Mutations at the interface between an antibody Fv and an antibiotic biosynthesis monooxygenase

The surface covered by this antibody Fv, on an antibiotic biosynthesis monooxygenase from Alphaproteobacteria, comprises an exposed helix, the loop after it and neighbouring strands, with a second helical region at one edge. All structures are models, and every effect on binding is calculated, not measured.

Target sequence: MNGHIDVPQERLAEVEAALPLHIELTRAEPGCLSFQVTPCPDVPGRFLVAESFADQTSFEAHQARTKASAWFAATQGIARDYQIRTEDN

Starting Fv: VH: EVQLVESGGGLVQPGRSLRLSCTTSGFILDGHTISWFRQAPGKGLEWVGFIISAEGVTTAEYAAFVKGRFTISRDDSRSIAYLQMTSLKPEDTAVYYCSRNDTTVYIPAYWGQGTLVTVSS VL: DILMTQTPLSLSVTPGQPASISCKSSQSLLDDNGVTQLYWYLQKPGQSPQLLIYELSNRFSGVPERFSGSGSGTDFTLKIRRVEAEDVGVYYCMQKFQRRLTFGQGTKVEIK

Structure prediction before any mutation:
Amino acid sequence: MNGHIDVPQERLAEVEAALPLHIELTRAEPGCLSFQVTPCPDVPGRFLVAESFADQTSFEAHQARTKASAWFAATQGIARDYQIRTEDN
Amino acid sequence: EVQLVESGGGLVQPGRSLRLSCTTSGFILDGHTISWFRQAPGKGLEWVGFIISAEGVTTAEYAAFVKGRFTISRDDSRSIAYLQMTSLKPEDTAVYYCSRNDTTVYIPAYWGQGTLVTVSS
Amino acid sequence: DILMTQTPLSLSVTPGQPASISCKSSQSLLDDNGVTQLYWYLQKPGQSPQLLIYELSNRFSGVPERFSGSGSGTDFTLKIRRVEAEDVGVYYCMQKFQRRLTFGQGTKVEIK
Repeated sequence: MNGHIDVPQERLAEVEAALPLHIELTRAEPGCLSFQVTPCPDVPGRFLVAESFADQTSFEAHQARTKASAWFAATQGIARDYQIRTEDN
Repeated sequence: EVQLVESGGGLVQPGRSLRLSCTTSGFILDGHTISWFRQAPGKGLEWVGFIISAEGVTTAEYAAFVKGRFTISRDDSRSIAYLQMTSLKPEDTAVYYCSRNDTTVYIPAYWGQGTLVTVSS
Repeated sequence: DILMTQTPLSLSVTPGQPASISCKSSQSLLDDNGVTQLYWYLQKPGQSPQLLIYELSNRFSGVPERFSGSGSGTDFTLKIRRVEAEDVGVYYCMQKFQRRLTFGQGTKVEIK
């Protein structure tokens, strides 16, 4: 999955504070092959999100954990623009 | 200041068990990755495993050589991580280190001084 | 597990001369995000390991500019442009591809 989120200026500190734990927990998940969230150099407040999981089950487990996380709470209501590519089998 | 101090090493007979402690200070243990490494005398570094526990989720992973003999755990209220070793072999003789990830590069960057475990009859 | 092979295992260097250490992995360390999961550590005599290079080529905080990392999917190099007396110790490459970590055997660097 690749994409970005655009964080309003007033929410930046909260999002940045939640990000390190979200990265460490995600990278530790079984089936996580790669995970990055980085500031976009060209667009203020934009974070580029890139992630890869071994299968659909691992991706769905990641989504379930994320919904209960401080990251989800910090990013609630922020527009997301993600593209998901699945390679079957 | 981030500090990690290993303890609990010593001489132990083959087949016995030993628990190492990693006492942490200068940060809140919950939400950080703790790894264990070892180094046999005169040999190279070897990763043993890691644990991260936060938000009601605990995840750990171990090196292949562990084969279920070692368990990493933590007590966040006491700021201590543990390495429980069972079925010890002479090959497990090493200095054992604990380490915490840096939160900007997400890799082991803060290390203790190590504690020596000698497995011998 | 991914095997990490270092060469040479021992290196004697005249102060002020360059040093180069090779590391090879049994499979590519390039992840799907284009990041190479290759790291370098230094263990000075009597000390715990310290992180030098992360993600192939980035120097960790406080690491002198004379250290540089480079390479491609399976072949990696650590260079010290001008070796100083404080650079003695054992250098390790390490991979963190997919949650499990493995080290090379180490390269001992000495001053001759």

The heavy chain lies over the target helix from Pro20 to Ala28, where heavy-chain Thr33 and Asn101 hydrogen-bond to Glu24. The light chain covers the target's Pro30 loop and the strands bearing Leu33, Ser34 and Ser52. Numbering is sequential along each chain, not by an antibody scheme. Each mutant is compared with the template, the best design up to that point.

1. The first mutant combines heavy-chain Gly31Ala, Ile52Leu and Thr103Ile. In the template, Ile52 of CDR-H2 rests against target Glu24 and Leu25, while Gly31 grazes target Leu21 and Glu24, and Thr103 grazes Pro20. The result is a large predicted loss. No reliable binding geometry emerges, so the cause cannot be located among these changes along the helix.

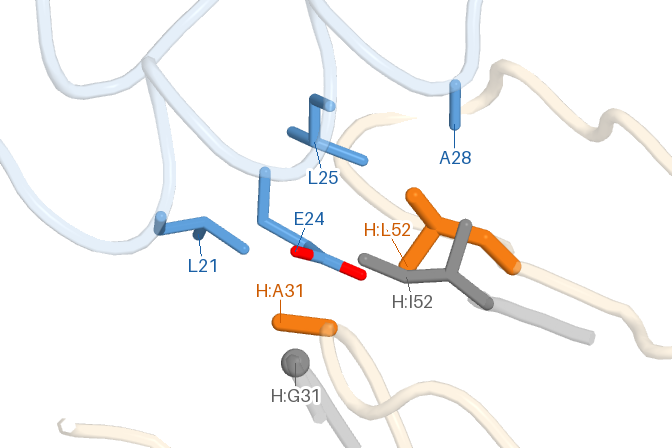
Heavy-chain Ile52Leu and Gly31Ala near target Leu21, Glu24 and Leu25, with old side chains gray, new ones orange and target residues blue. Here and below, any dashes link polar atoms that lie close in one sampled model; a bond that most other predictions lack is treated as absent in the text.

2. Heavy-chain Gly31Phe and Asn101Asp accompany light-chain Asn33Thr. Gly31 skirts the target helix, Asn101 hydrogen-bonds to target Glu24, and Asn33 bonds to target Ser34 and the Ala50 backbone. Predicted affinity decreases sharply. The complex cannot be modelled with confidence; an aspartate facing the like-charged Glu24 is one plausible, unisolated cause.

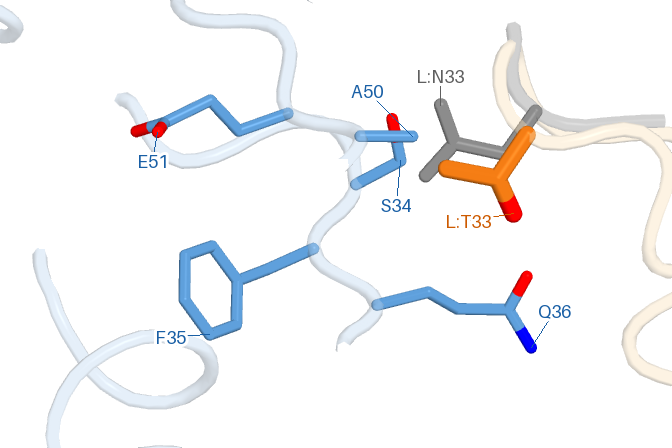
Light-chain Asn33Thr, laid onto the template's pose, near target Ser34, Gln36 and Ala50.

3. Heavy-chain Ile52Arg, Glu55Asp and Thr59Leu all fall in CDR-H2. Ile52 covers target Glu24 and Leu25, Thr59 meets target Ala28, and Glu55 touches target Leu21 and Ser69 while bonding to the Ala70 backbone. The modelled interaction gets much weaker. Placement becomes uncertain, perhaps because arginine brings charge against a leucine or because aspartate has less reach.

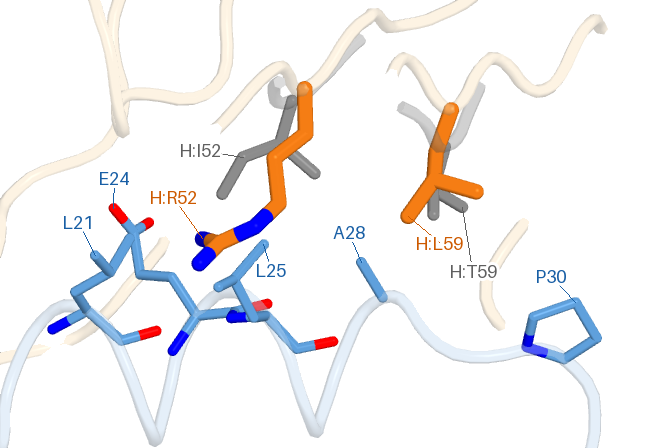
Heavy-chain Ile52Arg and Thr59Leu, superposed on the template's pose, near target Glu24, Leu25 and Ala28.

4. Light-chain Asp32Glu, in CDR-L1, is paired with Gln98Arg, in CDR-L3. Asp32 hydrogen-bonds to target Ser52, and Gln98 lies against target Leu33. The pair is predicted to be advantageous and becomes the template. Glu32 gives up the hydrogen bond but touches both Leu33 and Ser52, while Arg98 keeps the Leu33 contact and adds a bond to its backbone. Longer side chains may suit this strand.

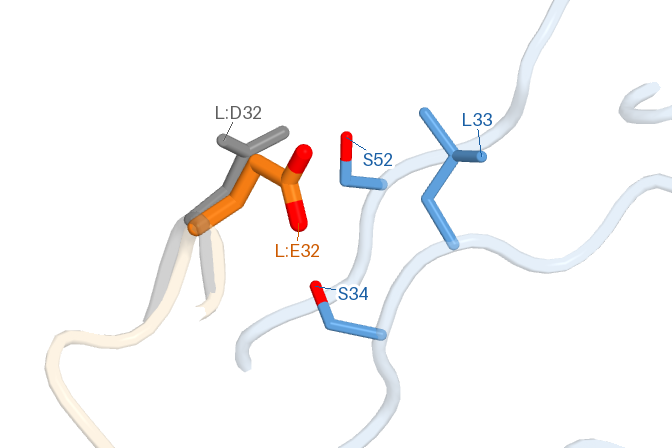
Light-chain Asp32Glu beside target Leu33, Ser34 and Ser52.

5. The next mutations are light-chain Glu32Trp, Arg98Ile and Arg99Lys. Glu32 and Arg98 share target Leu33, while Arg99 spans target Ala28 to Pro30 and bonds to the Ala28 backbone. A large predicted loss follows. Trp32 retains the old neighbours and Lys99 bonds instead to the backbone of target Glu29 and Cys32, but Ile98 has no stable contact. Its lost hydrogen bond may contribute, as may light-chain Lys96 now lying near the like-charged target Arg27.

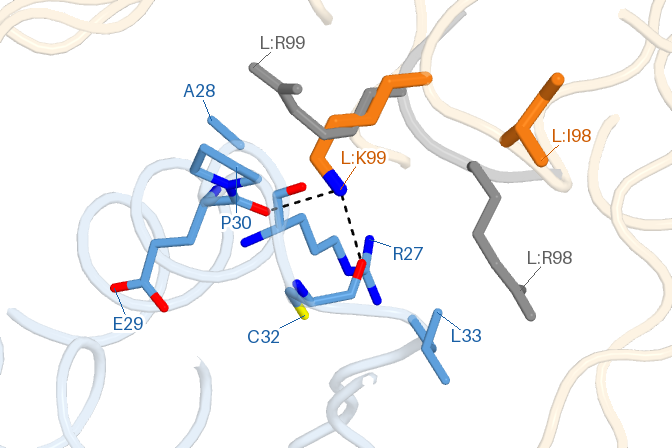
Light-chain Arg99Lys and Arg98Ile along target Arg27 to Pro30, Cys32 and Leu33.

6. Heavy-chain Tyr106Arg replaces a CDR-H3 ring that lies across target Pro20, Ile23 and Glu24. This single mutation is predicted to be severely damaging. The model no longer settles on a dependable pose, suggesting that a flexible, charged side chain cannot replace a flat ring on this partly nonpolar patch, even with Glu24 nearby.

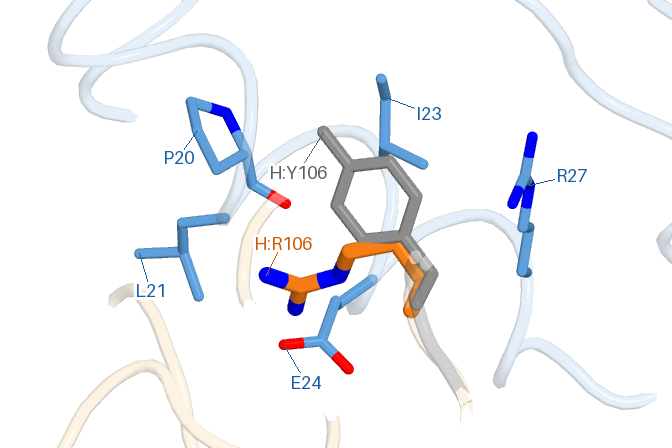
Heavy-chain Tyr106Arg, laid onto the template's pose, near target Pro20, Ile23 and Glu24.

7. Light-chain Arg98Gly removes the side chain that touches target Leu33 and bonds to its backbone. Predicted affinity decreases. Gly98 makes no lasting contact, and light-chain Glu32 also leaves Leu33, forming a hydrogen bond to target Ser52. Arg98 therefore appears to anchor this part of the interface.

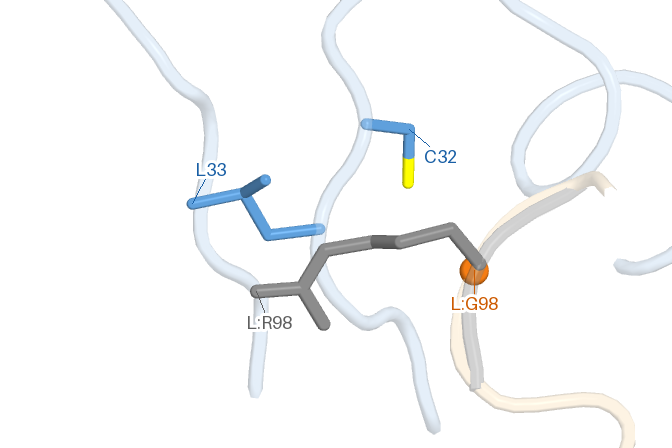
Light-chain Arg98Gly beside target Cys32 and Leu33.

8. Heavy-chain Thr103Tyr alters a CDR-H3 residue that only brushes target Pro20 and Glu24. The modelled interaction gets stronger, and Tyr103 enters the template. The ring sits firmly against both residues, probably covering helix surface that threonine is too small to reach.

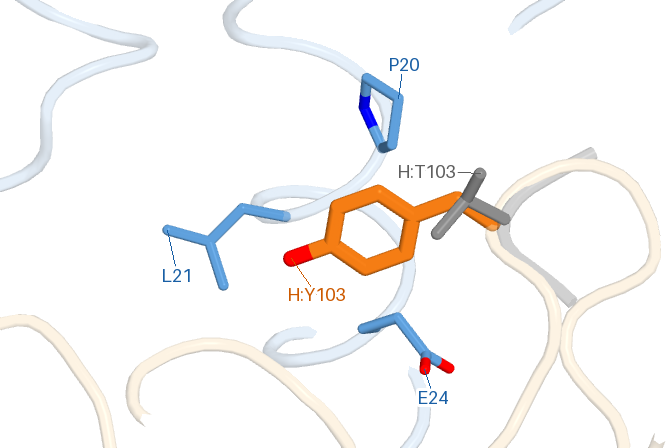
Heavy-chain Thr103Tyr near target Pro20, Leu21 and Glu24.

9. Light-chain Phe97Leu, Arg98Lys and Arg99Gln change consecutive CDR-L3 positions. Phe97 grazes target Leu33, and the arginines bond to the target backbone at Leu33 and Ala28. There is a predicted loss. Leu97 disengages, Lys98 scarcely reaches Leu33, and Gln99 moves to target Arg27, which light-chain Lys96 again approaches. Light-chain Asp31 also leaves target Ser34. Losing the backbone bonds probably helps outweigh a new salt bridge from heavy-chain Glu55 to target Arg65.

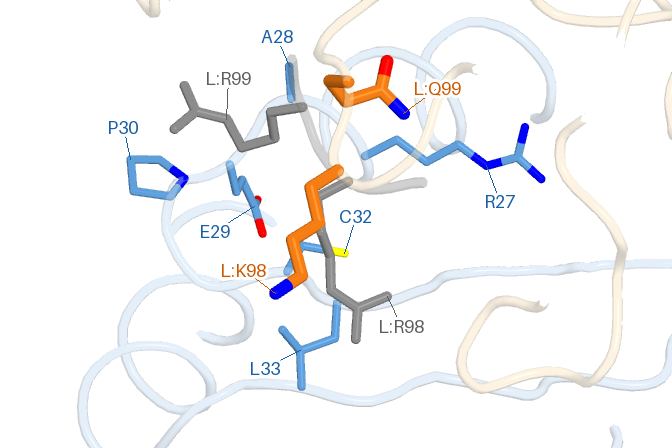
Light-chain Arg99Gln and Arg98Lys near target Arg27, Ala28 and Leu33.

10. Heavy-chain Thr104Arg changes a CDR-H3 residue with no persistent target contact. Predicted affinity is essentially unchanged, and the template is kept. The arginine also stays clear of the target, which presumably explains the tolerance.

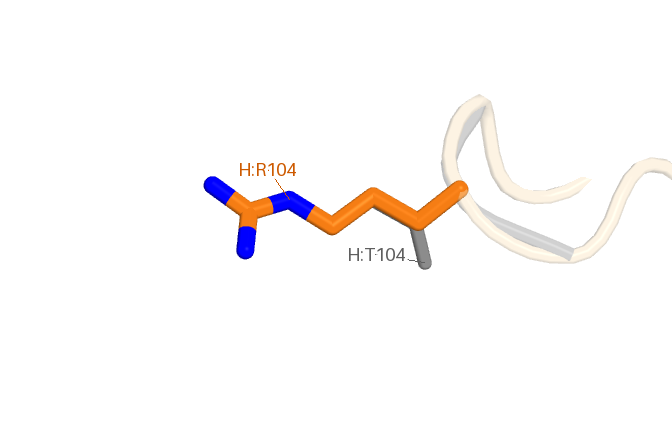
Heavy-chain Thr104Arg, with no target residue close enough to be drawn.

11. Heavy-chain Thr59Tyr joins light-chain Asn33Gly and Val35Ile. Thr59 touches target Ala28, Asn33 bonds to the target Ala50 backbone, and Val35 just reaches target Gln36. Together they give a predicted gain, and all are carried forward. Tyr59 spreads over target Leu25, Ala28, Glu29, Pro30 and Arg65. The Gly33 backbone hydrogen-bonds to target Ser34 and Gln36, and Ile35 settles against Gln36. Broader coverage and a closer approach to the strand may both help, but their shares are unresolved.

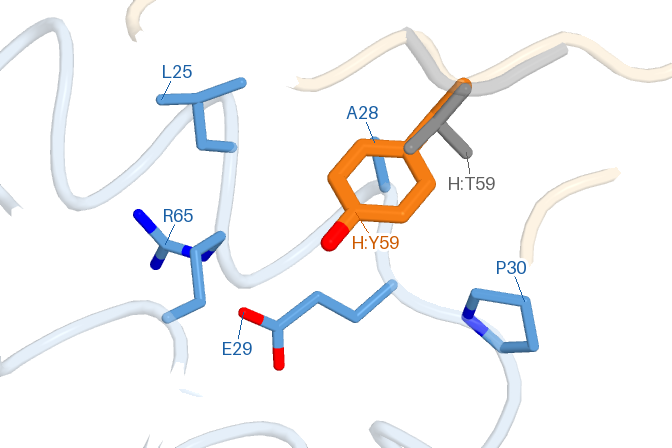
Heavy-chain Thr59Tyr among target Leu25, Ala28, Glu29, Pro30 and Arg65.

12. Heavy-chain Phe50Val is combined with light-chain Arg98Thr and Arg99Ile. Phe50 rests on target Ala28, and the arginines hold the target backbone at Leu33 and Ala28. The modelled interaction weakens greatly. No trustworthy pose remains, possibly because these shorter, branched side chains cannot bridge the same distances.

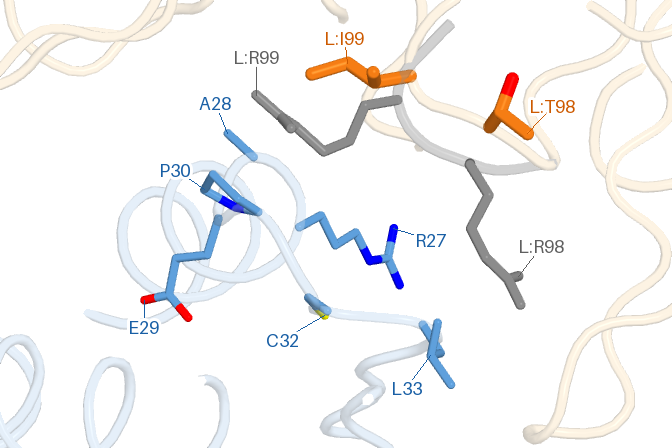
Light-chain Arg99Ile and Arg98Thr, superposed on the template's pose, near target Ala28, Pro30 and Leu33.

13. Light-chain Glu32Asp restores the starting residue where glutamate touches target Leu33 and Ser52. The reversion is predicted to be tolerated, with no real change, and Glu32 stays in the template. Asp32 touches Leu33 alone. Together with mutant 7, this suggests that the predicted gain in mutant 4 comes mainly from light-chain Arg98.

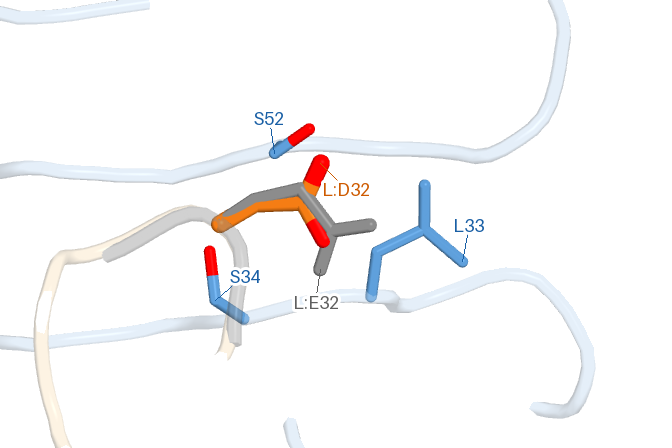
Light-chain Glu32Asp beside target Leu33, Ser34 and Ser52.

14. Heavy-chain Glu55Leu comes with light-chain Asp31Thr and Ile35Asn. Glu55 contacts target Leu21, Ser69 and the Ala70 backbone, Asp31 meets target Ser34, and Ile35 meets target Gln36. Predicted affinity decreases steeply. The Fv shifts: Leu55 lies against target Ala18 and Ala70, Thr31 keeps Ser34, and Asn35 only skims Gln36. Heavy-chain Thr33 loses its bond to target Glu24, while heavy-chain Phe50 and Ile52 slide off target Ala28 and Leu25. Glu55's backbone bond may help hold the Fv in register.

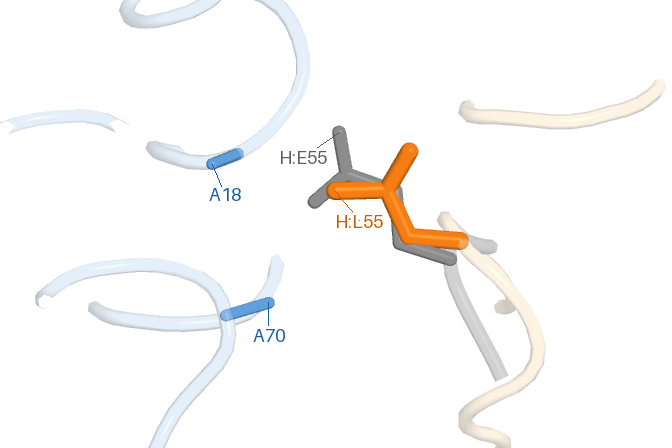
Heavy-chain Glu55Leu near target Ala18 and Ala70, with the template laid onto the new pose.

15. Heavy-chain Glu55Met and Asn101Arg replace residues that hydrogen-bond to the target's Ala70 backbone and Glu24, respectively. The combination is predicted to be highly damaging. Its pose is unreliable. Methionine is a poor hydrogen-bond partner, and arginine, although opposite in charge to Glu24, may be too long for the site.

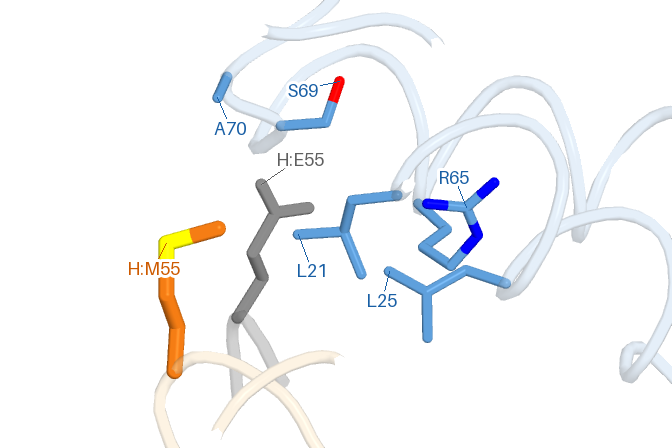
Heavy-chain Glu55Met, laid onto the template's pose, near target Leu21, Ser69 and Ala70.

16. Heavy-chain Ala54Val is paired with light-chain Asp31Ser. Ala54 nestles against target Leu21 and Leu25, and Asp31 touches target Ser34. The predicted loss is large. The Fv cannot be placed with confidence; valine may crowd the leucines, although the serine could also be responsible.

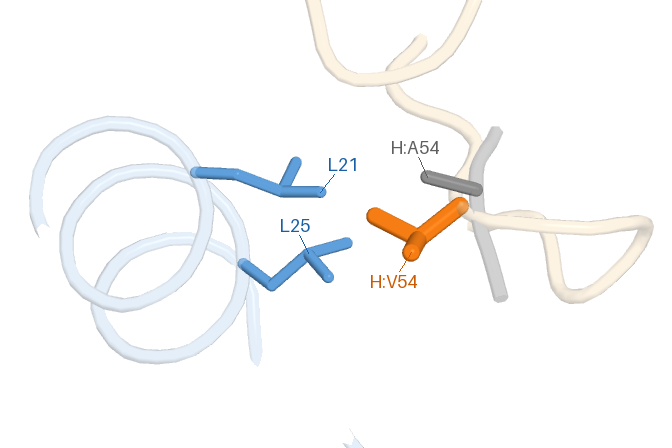
Heavy-chain Ala54Val, superposed on the template's pose, beside target Leu21 and Leu25.

Mutant 11 is the best design overall, with a confidently modelled interface and far higher predicted affinity than the start. It carries heavy-chain Thr59Tyr and Thr103Tyr, and light-chain Asp32Glu, Asn33Gly, Val35Ile and Gln98Arg.

Final Fv: VH: EVQLVESGGGLVQPGRSLRLSCTTSGFILDGHTISWFRQAPGKGLEWVGFIISAEGVTYAEYAAFVKGRFTISRDDSRSIAYLQMTSLKPEDTAVYYCSRNDYTVYIPAYWGQGTLVTVSS VL: DILMTQTPLSLSVTPGQPASISCKSSQSLLDEGGITQLYWYLQKPGQSPQLLIYELSNRFSGVPERFSGSGSGTDFTLKIRRVEAEDVGVYYCMQKFRRRLTFGQGTKVEIK

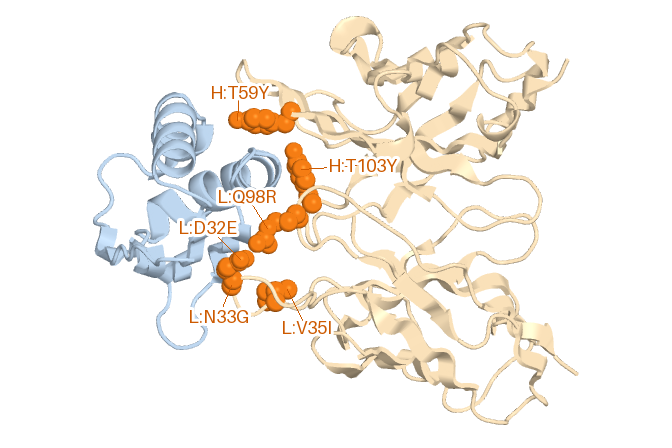
The final complex, with the target pale blue, the Fv pale orange and side chains that differ from the start as orange spheres.

On the target helix, the predictions favor aromatic cover and neutral hydrogen-bond donors. Heavy-chain Tyr103 and Tyr106 lie over target Pro20 and Glu24, and heavy-chain Thr33 and Asn101 bond to Glu24. Heavy-chain Phe50, Ile52, Ala54 and Tyr59 supply closely fitting, largely nonpolar surface along target Leu21, Leu25 and Ala28, while heavy-chain Glu55 reaches the target Ala70 backbone. On the loop and strands, they favor long donors, light-chain Arg98 and Arg99, that reach the target backbone, with light-chain Gly33 and Ile35 beside target Gln36. Light-chain position 32 accepts either acidic residue, and heavy-chain position 104 tolerates arginine.

The clearest changes to avoid are arginine at heavy-chain position 106 and loss of the light-chain Arg98 side chain. The predictions also disfavor charge at heavy-chain position 101, added bulk at heavy-chain positions 31 and 54, and replacement of heavy-chain Ile52, heavy-chain Glu55 or light-chain Arg99, although that evidence comes only from combined mutations.